# Side-chain edits at the interface of an antibody Fv with an actinomycete DNA-binding protein

Target, a DNA-binding protein from Actinomycetes (possibly one domain of it): MPEQEVATEPVLYRVKDAMAVLRMSKTVIYELIRAGRLRTVKEGRTRFVPASAIAEYVALLEREAGGRK

Starting Fv: VH: QVQLQQSGPELVRPGVSVKISCKGSGYTFTDYDMHWVKQSHAESLEWIGVIDPDDGFINYNQKFKDKATMTVDISSSTAYLELARLTSEDSAIYYCARTDDDSIAFAYWGQGTLVTVSS VL: DIVMTQTPKFLLVSAGDKVTITCKASQSVFDFLTWYQQKPGQSPKLLIYYASRRHTGVPDRFTGSGYGTDFTFTISTVQAEDLAVYFCQQLFSYPLTFGGGTKVEIK

Computed backbone of the complex, before any changes:
């Protein structure tokens, strides 16, 4: 079942797909990656954003918004 | 030495199309996205869209989706903005702009191309 | 679309005055907020990025602050060459919208 590799668990998003999920411009998502605020993994020449990295980033934003009063 | 050189002013009749060029020099053209911005008057800047010369990624401001077409010619390091079926509301200065690595903001701008649509 | 509401639209000031311009975003853009200066007959020039960082070569009389939805741009001691229109722009989400601009004139 080659199509079952994404059954339930870590979903890897291509950067373009992560942009759609996060509703971010391309410039912003690459800056977040460069700054280490959005974790990625490389598979060959392709950069992916794990679903867990998206969750970590959302949690980071929630902490920063809370700290800004 | 990054430079964005735009084509000269256009005076056109309503209903005609115009194609504006923006030649990038002093950098690797395919490494950076090209943005287009419309200035209708001194206090009105509107983002038209972005095109990635490397993979063809495009995002249009929905307002300009049926008006503007962005293309690139990698061999000449030139981006193009085509404006269709011009009306007086399309009279404006049109800019190309590129980000830099540090600020991610539009650090480099072309000199602008004045488009005048006469009735 | 994220609407950027920039105020005031116009300021007439004397050299040496403090200029304050605000931008309010209709939803959070975090710190992805930029300020440009456009002098008559020129292309826009980047002044401030990440809400508060000065671009290379920008004098320290130009400052920015803010996070989220409320942003402020200040010229601490305005000079004659600061006659320009100033724009904010958010870079967080497409379309990359600008504020309506603030024209600053010097008496």
């Amino acid at each position: 079942m080659p199509e079952q590799e994404v059954a339930t668990e870590p979903v890897l998003y291509r950067v373009k797909d992560a942009m759609a999920v996060l509703r971010m411009s391309k410039t912003v998502i690459y800056e977040l990656i460069r700054a280490g605020r959005l974790r990625t993994v490389k598979e060959g020449r392709t950069r992916f954003v794990p679903a867990s990295a998206i969750a970590e980033y959302v949690a980071l934003l929630e902490r920063e918004a809370g700290g800004r009063k | 030495q990054v430079q964005l050189q735009q084509s000269g002013p256009e005076l056109v009749r309503p209903g005609v199309s115009v194609k504006i060029s923006c030649k990038g020099s002093g950098y690797t053209f395919t490494d950076y996205d090209m943005h287009w911005v419309k200035q209708s008057h001194a206090e009105s800047l509107e983002w038209i869209g972005v095109i990635d010369p490397d993979d063809g990624f495009i995002n249009y401001n929905q307002k300009f989706k049926d008006k503007a077409t962005m293309t690139v010619d990698i061999s000449s390091s030139t981006a193009y903005l085509e404006l269709a079926r011009l009306t007086s509301e399309d009279s404006a200065i049109y800019y190309c702009a590129r980000t830099d690595d540090d600020s991610i903001a539009f650090a480099y701008w072309g000199q602008g191309t004045l488009v005048t649509v006469s009735s | 679309d994220i609407v950027m509401t920039q105020t005031p639209k116009f300021l007439l000031v004397s050299a040496g005055d403090k200029v304050t311009i605000t931008c309010k975003a209709s939803q959070s853009v975090f710190d992805f907020l930029t300020w440009y200066q456009q002098k008559p007959g020129q292309s826009p020039k980047l002044l401030i990025y990440y809400a508060s960082r000065r671009h290379t070569g920008v004098p320290d009389r130009f400052t920015g602050s803010g996070y989220g939805t409320d942003f402020t741009f200040t010229i601490s001691t305005v000079q004659a060459e600061d006659l320009a229109v100033y724009f904010c722009q958010q870079l967080f989400s497409y379309p990359l919208t600008f504020g309506g601009g603030t024209k600053v004139e010097i008496k």

Numbering is sequential along each chain; binder residues carry VH or VL, and all others belong to the target. The site centres on the Arg23–Met24–Ser25 loop and the following helix, which presents Lys26, Thr27, Val28 and Glu31. Met19, Leu61 and Arg68 extend it. All structures and outcomes here are computed, and none is a laboratory measurement.

## VL loops at the Arg23–Ser25 loop

Step 1 changes VL Phe32 to Tyr, VL Leu91 to Ile and VL Phe92 to Lys. Both phenylalanines rest against Val28, VL Phe92 also meets Met24, and the backbone at VL 91 and VL 92 hydrogen-bonds to Ser25. Once these edits are introduced, the predicted interaction strengthens, and all three are carried forward.

VL Tyr32 retains Val28, and the Ser25 bonds survive. VL Lys92 leaves Val28 but keeps Met24 and hydrogen-bonds to the Arg23 backbone, while VL Phe30 gains contact with Met24. Lysine's aliphatic stem and polar tip may suit this loop, although no single edit can be credited.

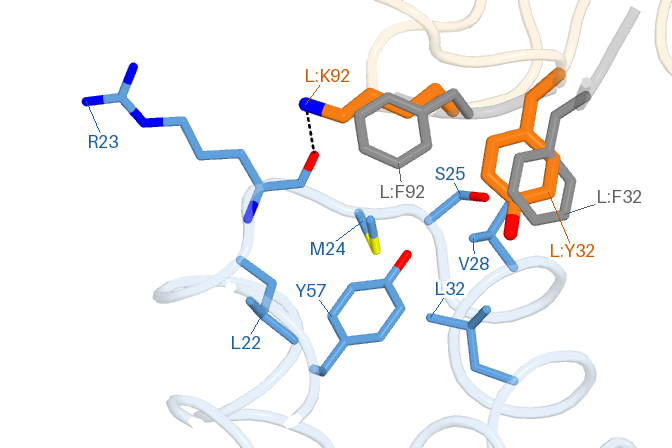
VL Phe92 to Lys and VL Phe32 to Tyr near Arg23, Met24, Ser25 and Val28, with old side chains gray, new ones orange and target residues blue. The close-ups each come from a single predicted structure, whose polar contacts are dashed; some don't hold up in repeat predictions, and the text doesn't count them.

Step 2 changes VL Ser93 and VL Tyr94 to Asp. The serine hydrogen-bonds to the Arg23 backbone; the tyrosine lies against Ser25 and bonds to the Lys26 backbone. The model suggests that the pair renders the binder more potent, and both edits are kept.

VL Asp93 contacts Arg23 and VL Asp94 contacts Ser25, without either former hydrogen bond. VH Phe57 reaches Lys16, and VH Asp33 and VH Asp52 close against Lys26, whereas VL Tyr50 loses a hydrogen bond to Glu31 and VL Lys92 leaves Met24. Added negative charge plausibly complements Arg23 and Lys26.

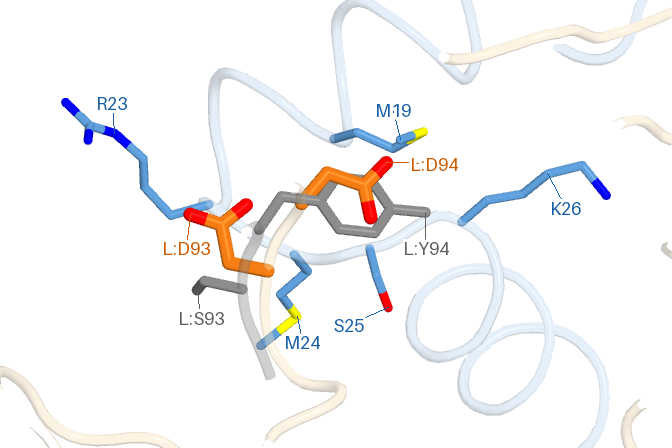
VL Ser93 to Asp and VL Tyr94 to Asp beside Arg23, Ser25 and Lys26.

Step 3 changes VH Asp55 to Ser, VL Phe30 to Ile and VL Ile91 to Phe. VH Asp55 has no persistent partner, VL Phe30 touches Leu61, and VL Ile91 bonds to Ser25 through its backbone. The computed verdict is strongly detrimental, and the edits are dropped. The complex cannot be placed reliably, so crowding by the new ring at VL 91 is only one possible cause.

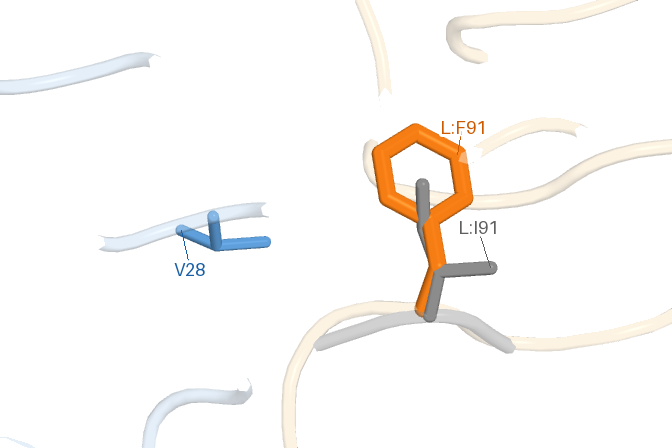
VL Ile91 to Phe near Val28, overlaid on the earlier design's pose.

## VH and VL around Ser25 and Lys26

Step 4 changes VH Phe57 to Arg, VL Lys92 to Phe and VL Asp94 to Tyr. VH Phe57 spans Lys16, Met19 and Lys26, VL Lys92 bonds to the Arg23 and Ser25 backbones, and VL Asp94 touches Ser25. The variant is predicted to bind far more loosely and is set aside. No dependable structure emerges. Both VL edits restore starting residues, so suspicion falls on placing arginine between two target lysines.

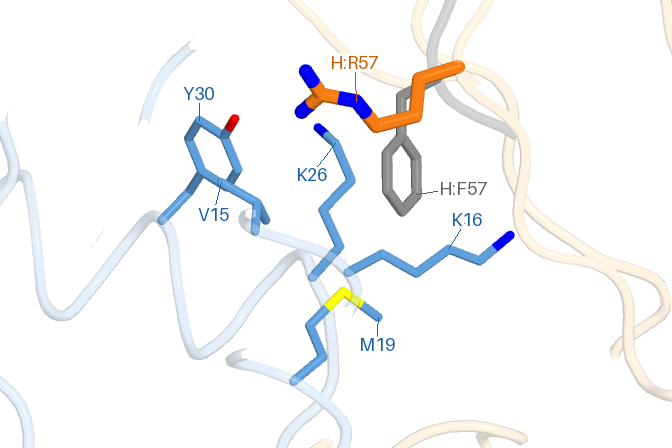
VH Phe57 to Arg among Lys16, Met19 and Lys26, overlaid on the earlier design's pose.

Step 5 changes VL Leu96, which grazes Ser25, to Trp. The variant loses much of its predicted affinity and is discarded. Its binding geometry is uncertain; the large indole may be hard to accommodate in this particular sequence background.

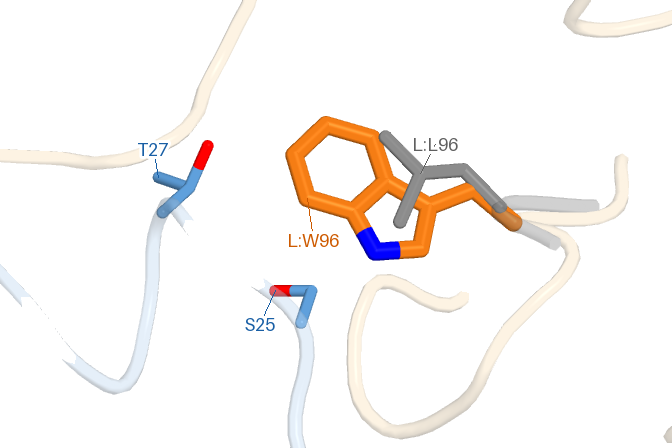
VL Leu96 to Trp near Ser25 and Thr27, overlaid on the earlier design's pose.

Step 6 changes VH Asp33, a salt-bridge partner of Lys26, to Glu, and VL Leu96, at the edge of Ser25, to Gly. If these edits are applied, binding is expected to fall sharply, so neither is kept. The model settles on no clear complex. Glutamate keeps the charge but may misplace it, and glycine may remove support from the loop; the effects cannot be separated.

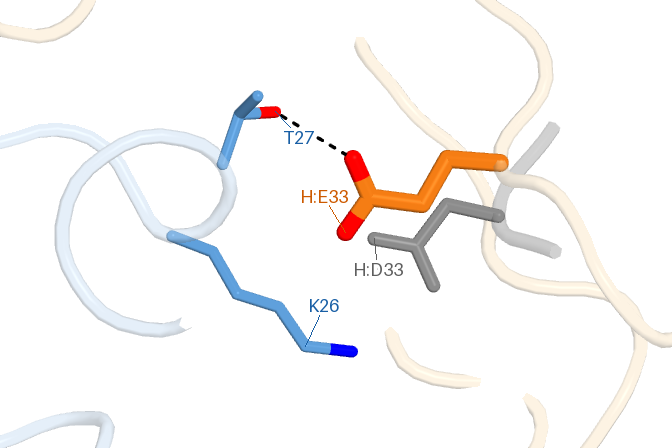
VH Asp33 to Glu beside Lys26 and Thr27.

Step 7 changes VH Asp52 to Gly, VL Tyr32 to Phe and VL Asp94 to Gly. The old residues respectively form a salt bridge with Lys26, touch Val28 and touch Ser25. With these edits, the modelled interaction weakens greatly, and the best design so far stands. No reliable contacts can be read, but removing carboxylates beside a basic patch and adding flexible glycines are both plausible costs.

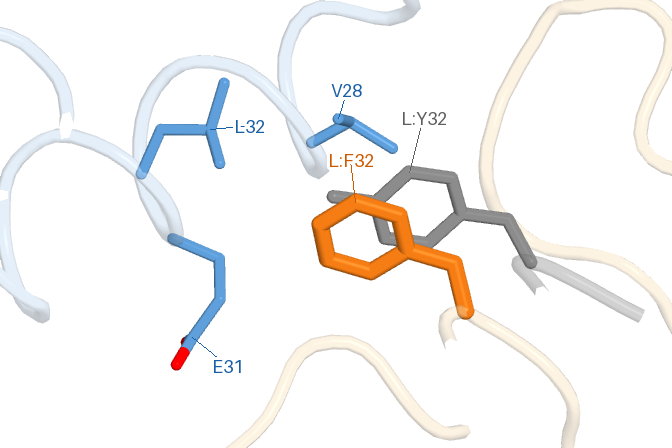
VL Tyr32 to Phe near target Val28, Glu31 and Leu32.

Step 8 changes VL Leu96, still in marginal contact with Ser25, to Phe. The prediction makes the binder far less potent, and leucine stays. The placement is again unresolved. As in step 5, this background appears to accept an aromatic ring here poorly.

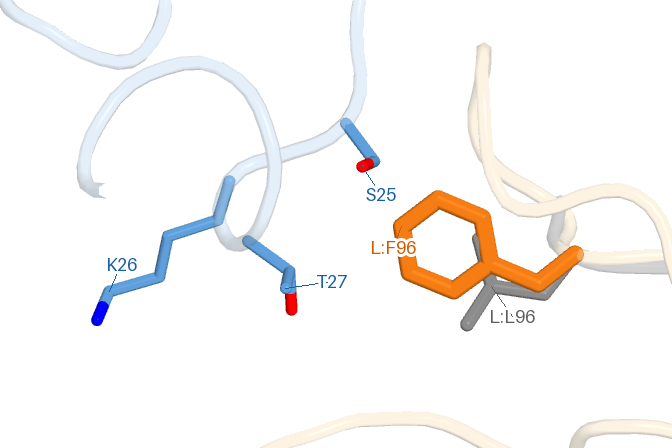
VL Leu96 to Phe near Ser25, Lys26 and Thr27, overlaid on the earlier design's pose.

## The Val28–Glu31 helix face

Step 9 changes VL Tyr50, which now only brushes Glu31, to Arg. The computed verdict is strongly beneficial, and the variant becomes the best design so far.

VL Arg50 forms a salt bridge with Glu31. VH Asp52 sits less closely against Lys26 but keeps its own bridge. Because the edit comes alone, the gain belongs to it, probably because a long, cationic side chain reaches a carboxylate that tyrosine scarcely engages.

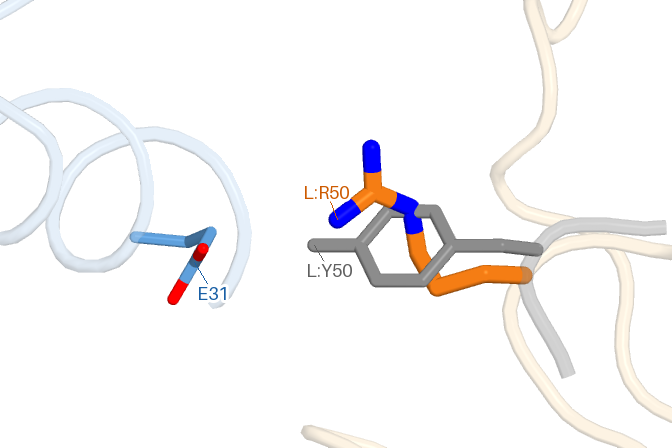
VL Tyr50 to Arg opposite Glu31.

Step 10 changes VL Tyr32, which lies on Val28, to Arg, and VL Lys92, bonded to the Arg23 and Ser25 backbones, to Asp. This variant is modelled to bind much more loosely and is not retained.

VL Arg32 still meets Val28, and VL Asp92 keeps the Ser25 bond but not the Arg23 bond. The salt bridges from VL Arg50 to Glu31 and from VL Asp93 to Arg23, both present beforehand, disappear, as does the contact of VL Phe30 with Leu61. New contacts of VH Val50 with Lys26 and VH Asp54 with Arg45 evidently do not compensate. Each new charge may disturb a like-charged neighbour in the binder.

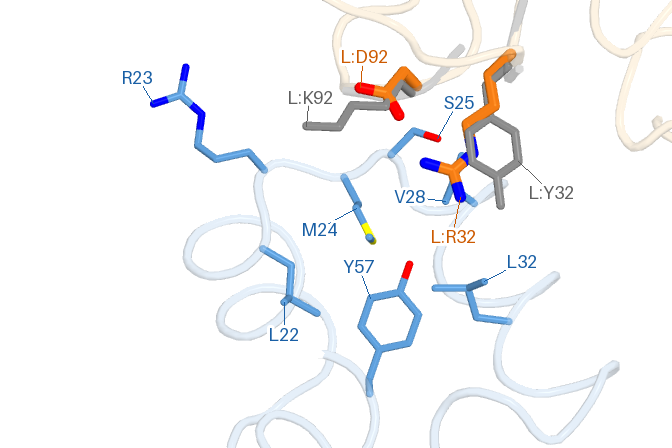
VL Lys92 to Asp and VL Tyr32 to Arg near Arg23, Met24, Ser25 and Val28.

## The Ser25–Thr27 centre and its flanks

Step 11 changes VH Ala105 to Gly, VL His55 to Gln and VL Leu96 to Trp. The first two make no lasting target contact, and the leucine skims Ser25. The variant roughly keeps its predicted affinity and is not carried forward.

VL Trp96 lies against Ser25 and Thr27, while VH Asp33 loses packing with Lys26 and VH Ile58 loses a backbone hydrogen bond to Lys16. Tryptophan is thus tolerated here, unlike in step 5. VH Gly105 may make room, or VL Arg50 may steady the complex; neither explanation is tested separately.

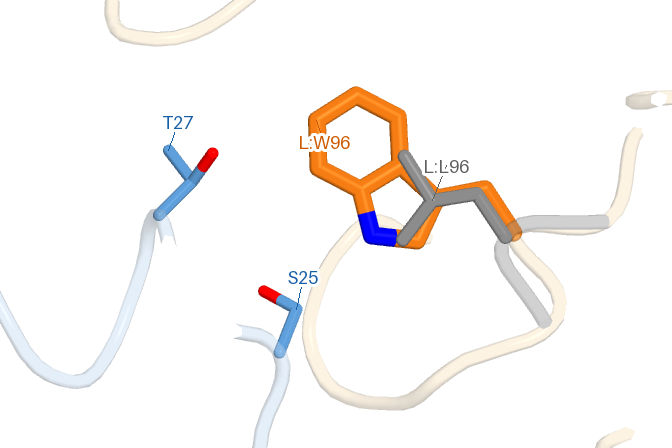
VL Leu96 to Trp beside Ser25 and Thr27.

Step 12 changes VH Asn59 to Arg, VL Tyr32 to Arg and VL Asp94 to Tyr. The asparagine lightly touches Lys16 and Met19, the tyrosine meets Val28, and the aspartate meets Ser25. If these edits are applied, predicted binding drops steeply, so they are rejected.

VL Arg32 adds a salt bridge to Glu31, VL Tyr94 bonds to the Lys26 backbone, and the VH Asp101 backbone bonds to Arg34. VH Arg59 only grazes Met19, and VH Ile58 loses its Lys16 bond. These contacts do not explain so large a loss, though extra positive charge near Lys16 and Lys26 may contribute.

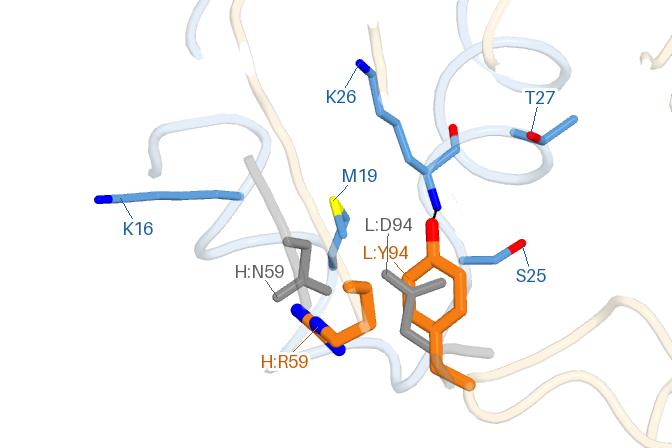
VL Asp94 to Tyr and VH Asn59 to Arg near Lys16, Met19, Ser25 and Lys26.

Step 13 changes VH Asp52, salt-bridged to Lys26, to Tyr, and VL Ile91, backbone-bonded to Ser25, to Leu. Once they are introduced, the predicted interaction weakens severely, and both are dropped.

VL Leu91 keeps the Ser25 bond and VH Ile104 gains Val28, but VH Tyr52 merely rests against Lys26, and VL Arg50 loses its bridge to Glu31. Packing seems a poor substitute for these charge pairs.

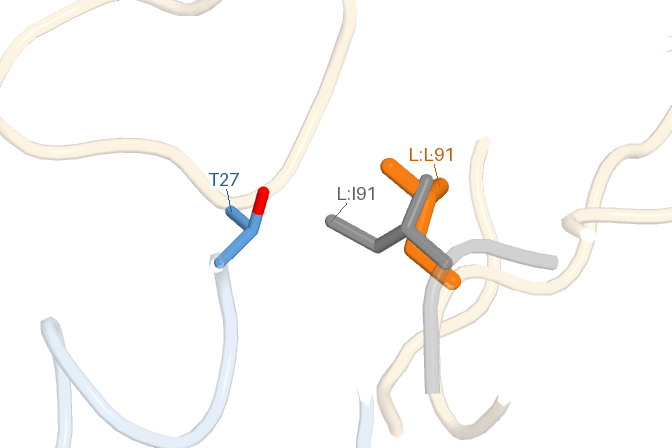
VL Ile91 to Leu near Thr27.

Step 14 changes VH Asp33 to Tyr, VL Ile91 to Leu and VL Lys92 to Tyr. The aspartate pairs with Lys26, both VL residues bond to Ser25, and the lysine also bonds to the Arg23 backbone. The edits are expected to leave the binder much less potent and are not kept. No trustworthy arrangement results. Loss of an acidic partner for Lys26 is a likely contributor, as in steps 7 and 13.

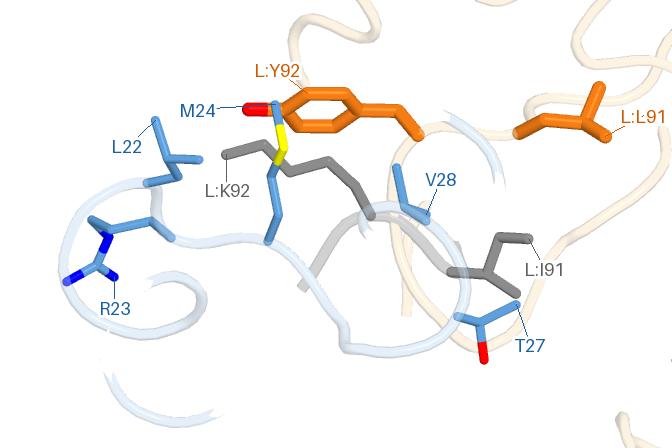
VL Lys92 to Tyr and VL Ile91 to Leu near Arg23, Met24, Thr27 and Val28.

Step 15 changes VH Thr99, which just reaches Thr27, to Ile. The computed verdict is essentially inconsequential, and threonine stays. VH Ile99 makes fuller contact with Thr27, but a little more packing against a small polar residue apparently adds little.

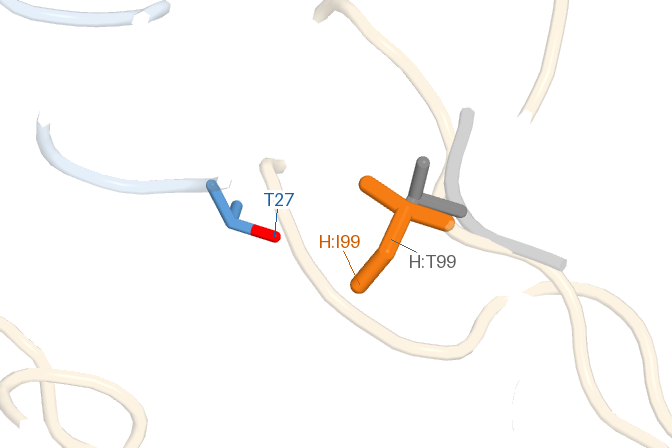
VH Thr99 to Ile beside Thr27.

Step 16 changes VH Phe57 to Ile, VL Asp93 to Tyr and VL Asp94 to Leu. The ring covers Lys16, Met19 and Lys26, VL Asp93 pairs with Arg23, and VL Asp94 touches Ser25. The variant is predicted to bind far more loosely and is discarded. Its orientation on the target is undetermined; losing the carboxylates, the broad aromatic surface or both could account for the result.

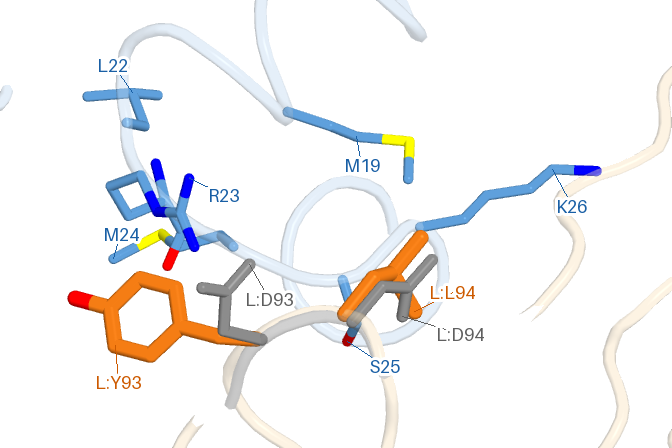
VL Asp94 to Leu and VL Asp93 to Tyr near Arg23, Ser25 and Lys26, overlaid on the earlier design's pose.

## The interface as a whole

The best design overall combines steps 1, 2 and 9: VH: QVQLQQSGPELVRPGVSVKISCKGSGYTFTDYDMHWVKQSHAESLEWIGVIDPDDGFINYNQKFKDKATMTVDISSSTAYLELARLTSEDSAIYYCARTDDDSIAFAYWGQGTLVTVSS VL: DIVMTQTPKFLLVSAGDKVTITCKASQSVFDYLTWYQQKPGQSPKLLIYRASRRHTGVPDRFTGSGYGTDFTFTISTVQAEDLAVYFCQQIKDDPLTFGGGTKVEIK

It carries VL Tyr32, VL Arg50, VL Ile91, VL Lys92, VL Asp93 and VL Asp94, with VH unchanged. Its interface is modelled with confidence, and its predicted binding is far better than that of the starting Fv.

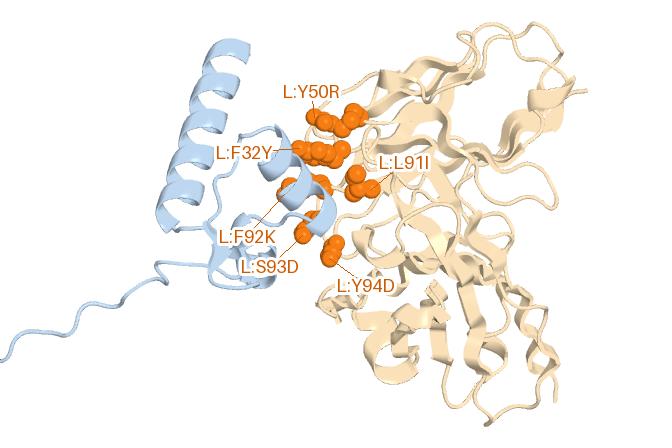
The final complex, with the target pale blue, the binder pale orange and side chains that differ from the start as orange spheres.

The predictions favor matching charge locally. Glu31 calls for arginine at VL 50, the one gain traced to a single edit. Lys26 is best served by aspartates at VH 33 and VH 52, and the Arg23–Ser25 loop by aspartates at VL 93 and VL 94, although this evidence comes from combined edits. VL Ile91 and VL Lys92 hold Ser25 through their backbones, with the lysine also bonding to the Arg23 backbone.

Around this polar core, the favored design keeps aromatic or aliphatic cover: VH Phe57 over Lys16, Met19 and Lys26, VH Ile104 on Thr27 and Glu31, VL Phe30 on Met24 and Leu61, VL Tyr32 on Val28, and framework VL Tyr67 on Arg68.

The predictions disfavor combinations that remove the interface aspartates or put arginine at VH 57, VH 59 or VL 32. Leucine is the safer choice at VL 96, where tolerance of an aromatic ring depends on the rest of the sequence.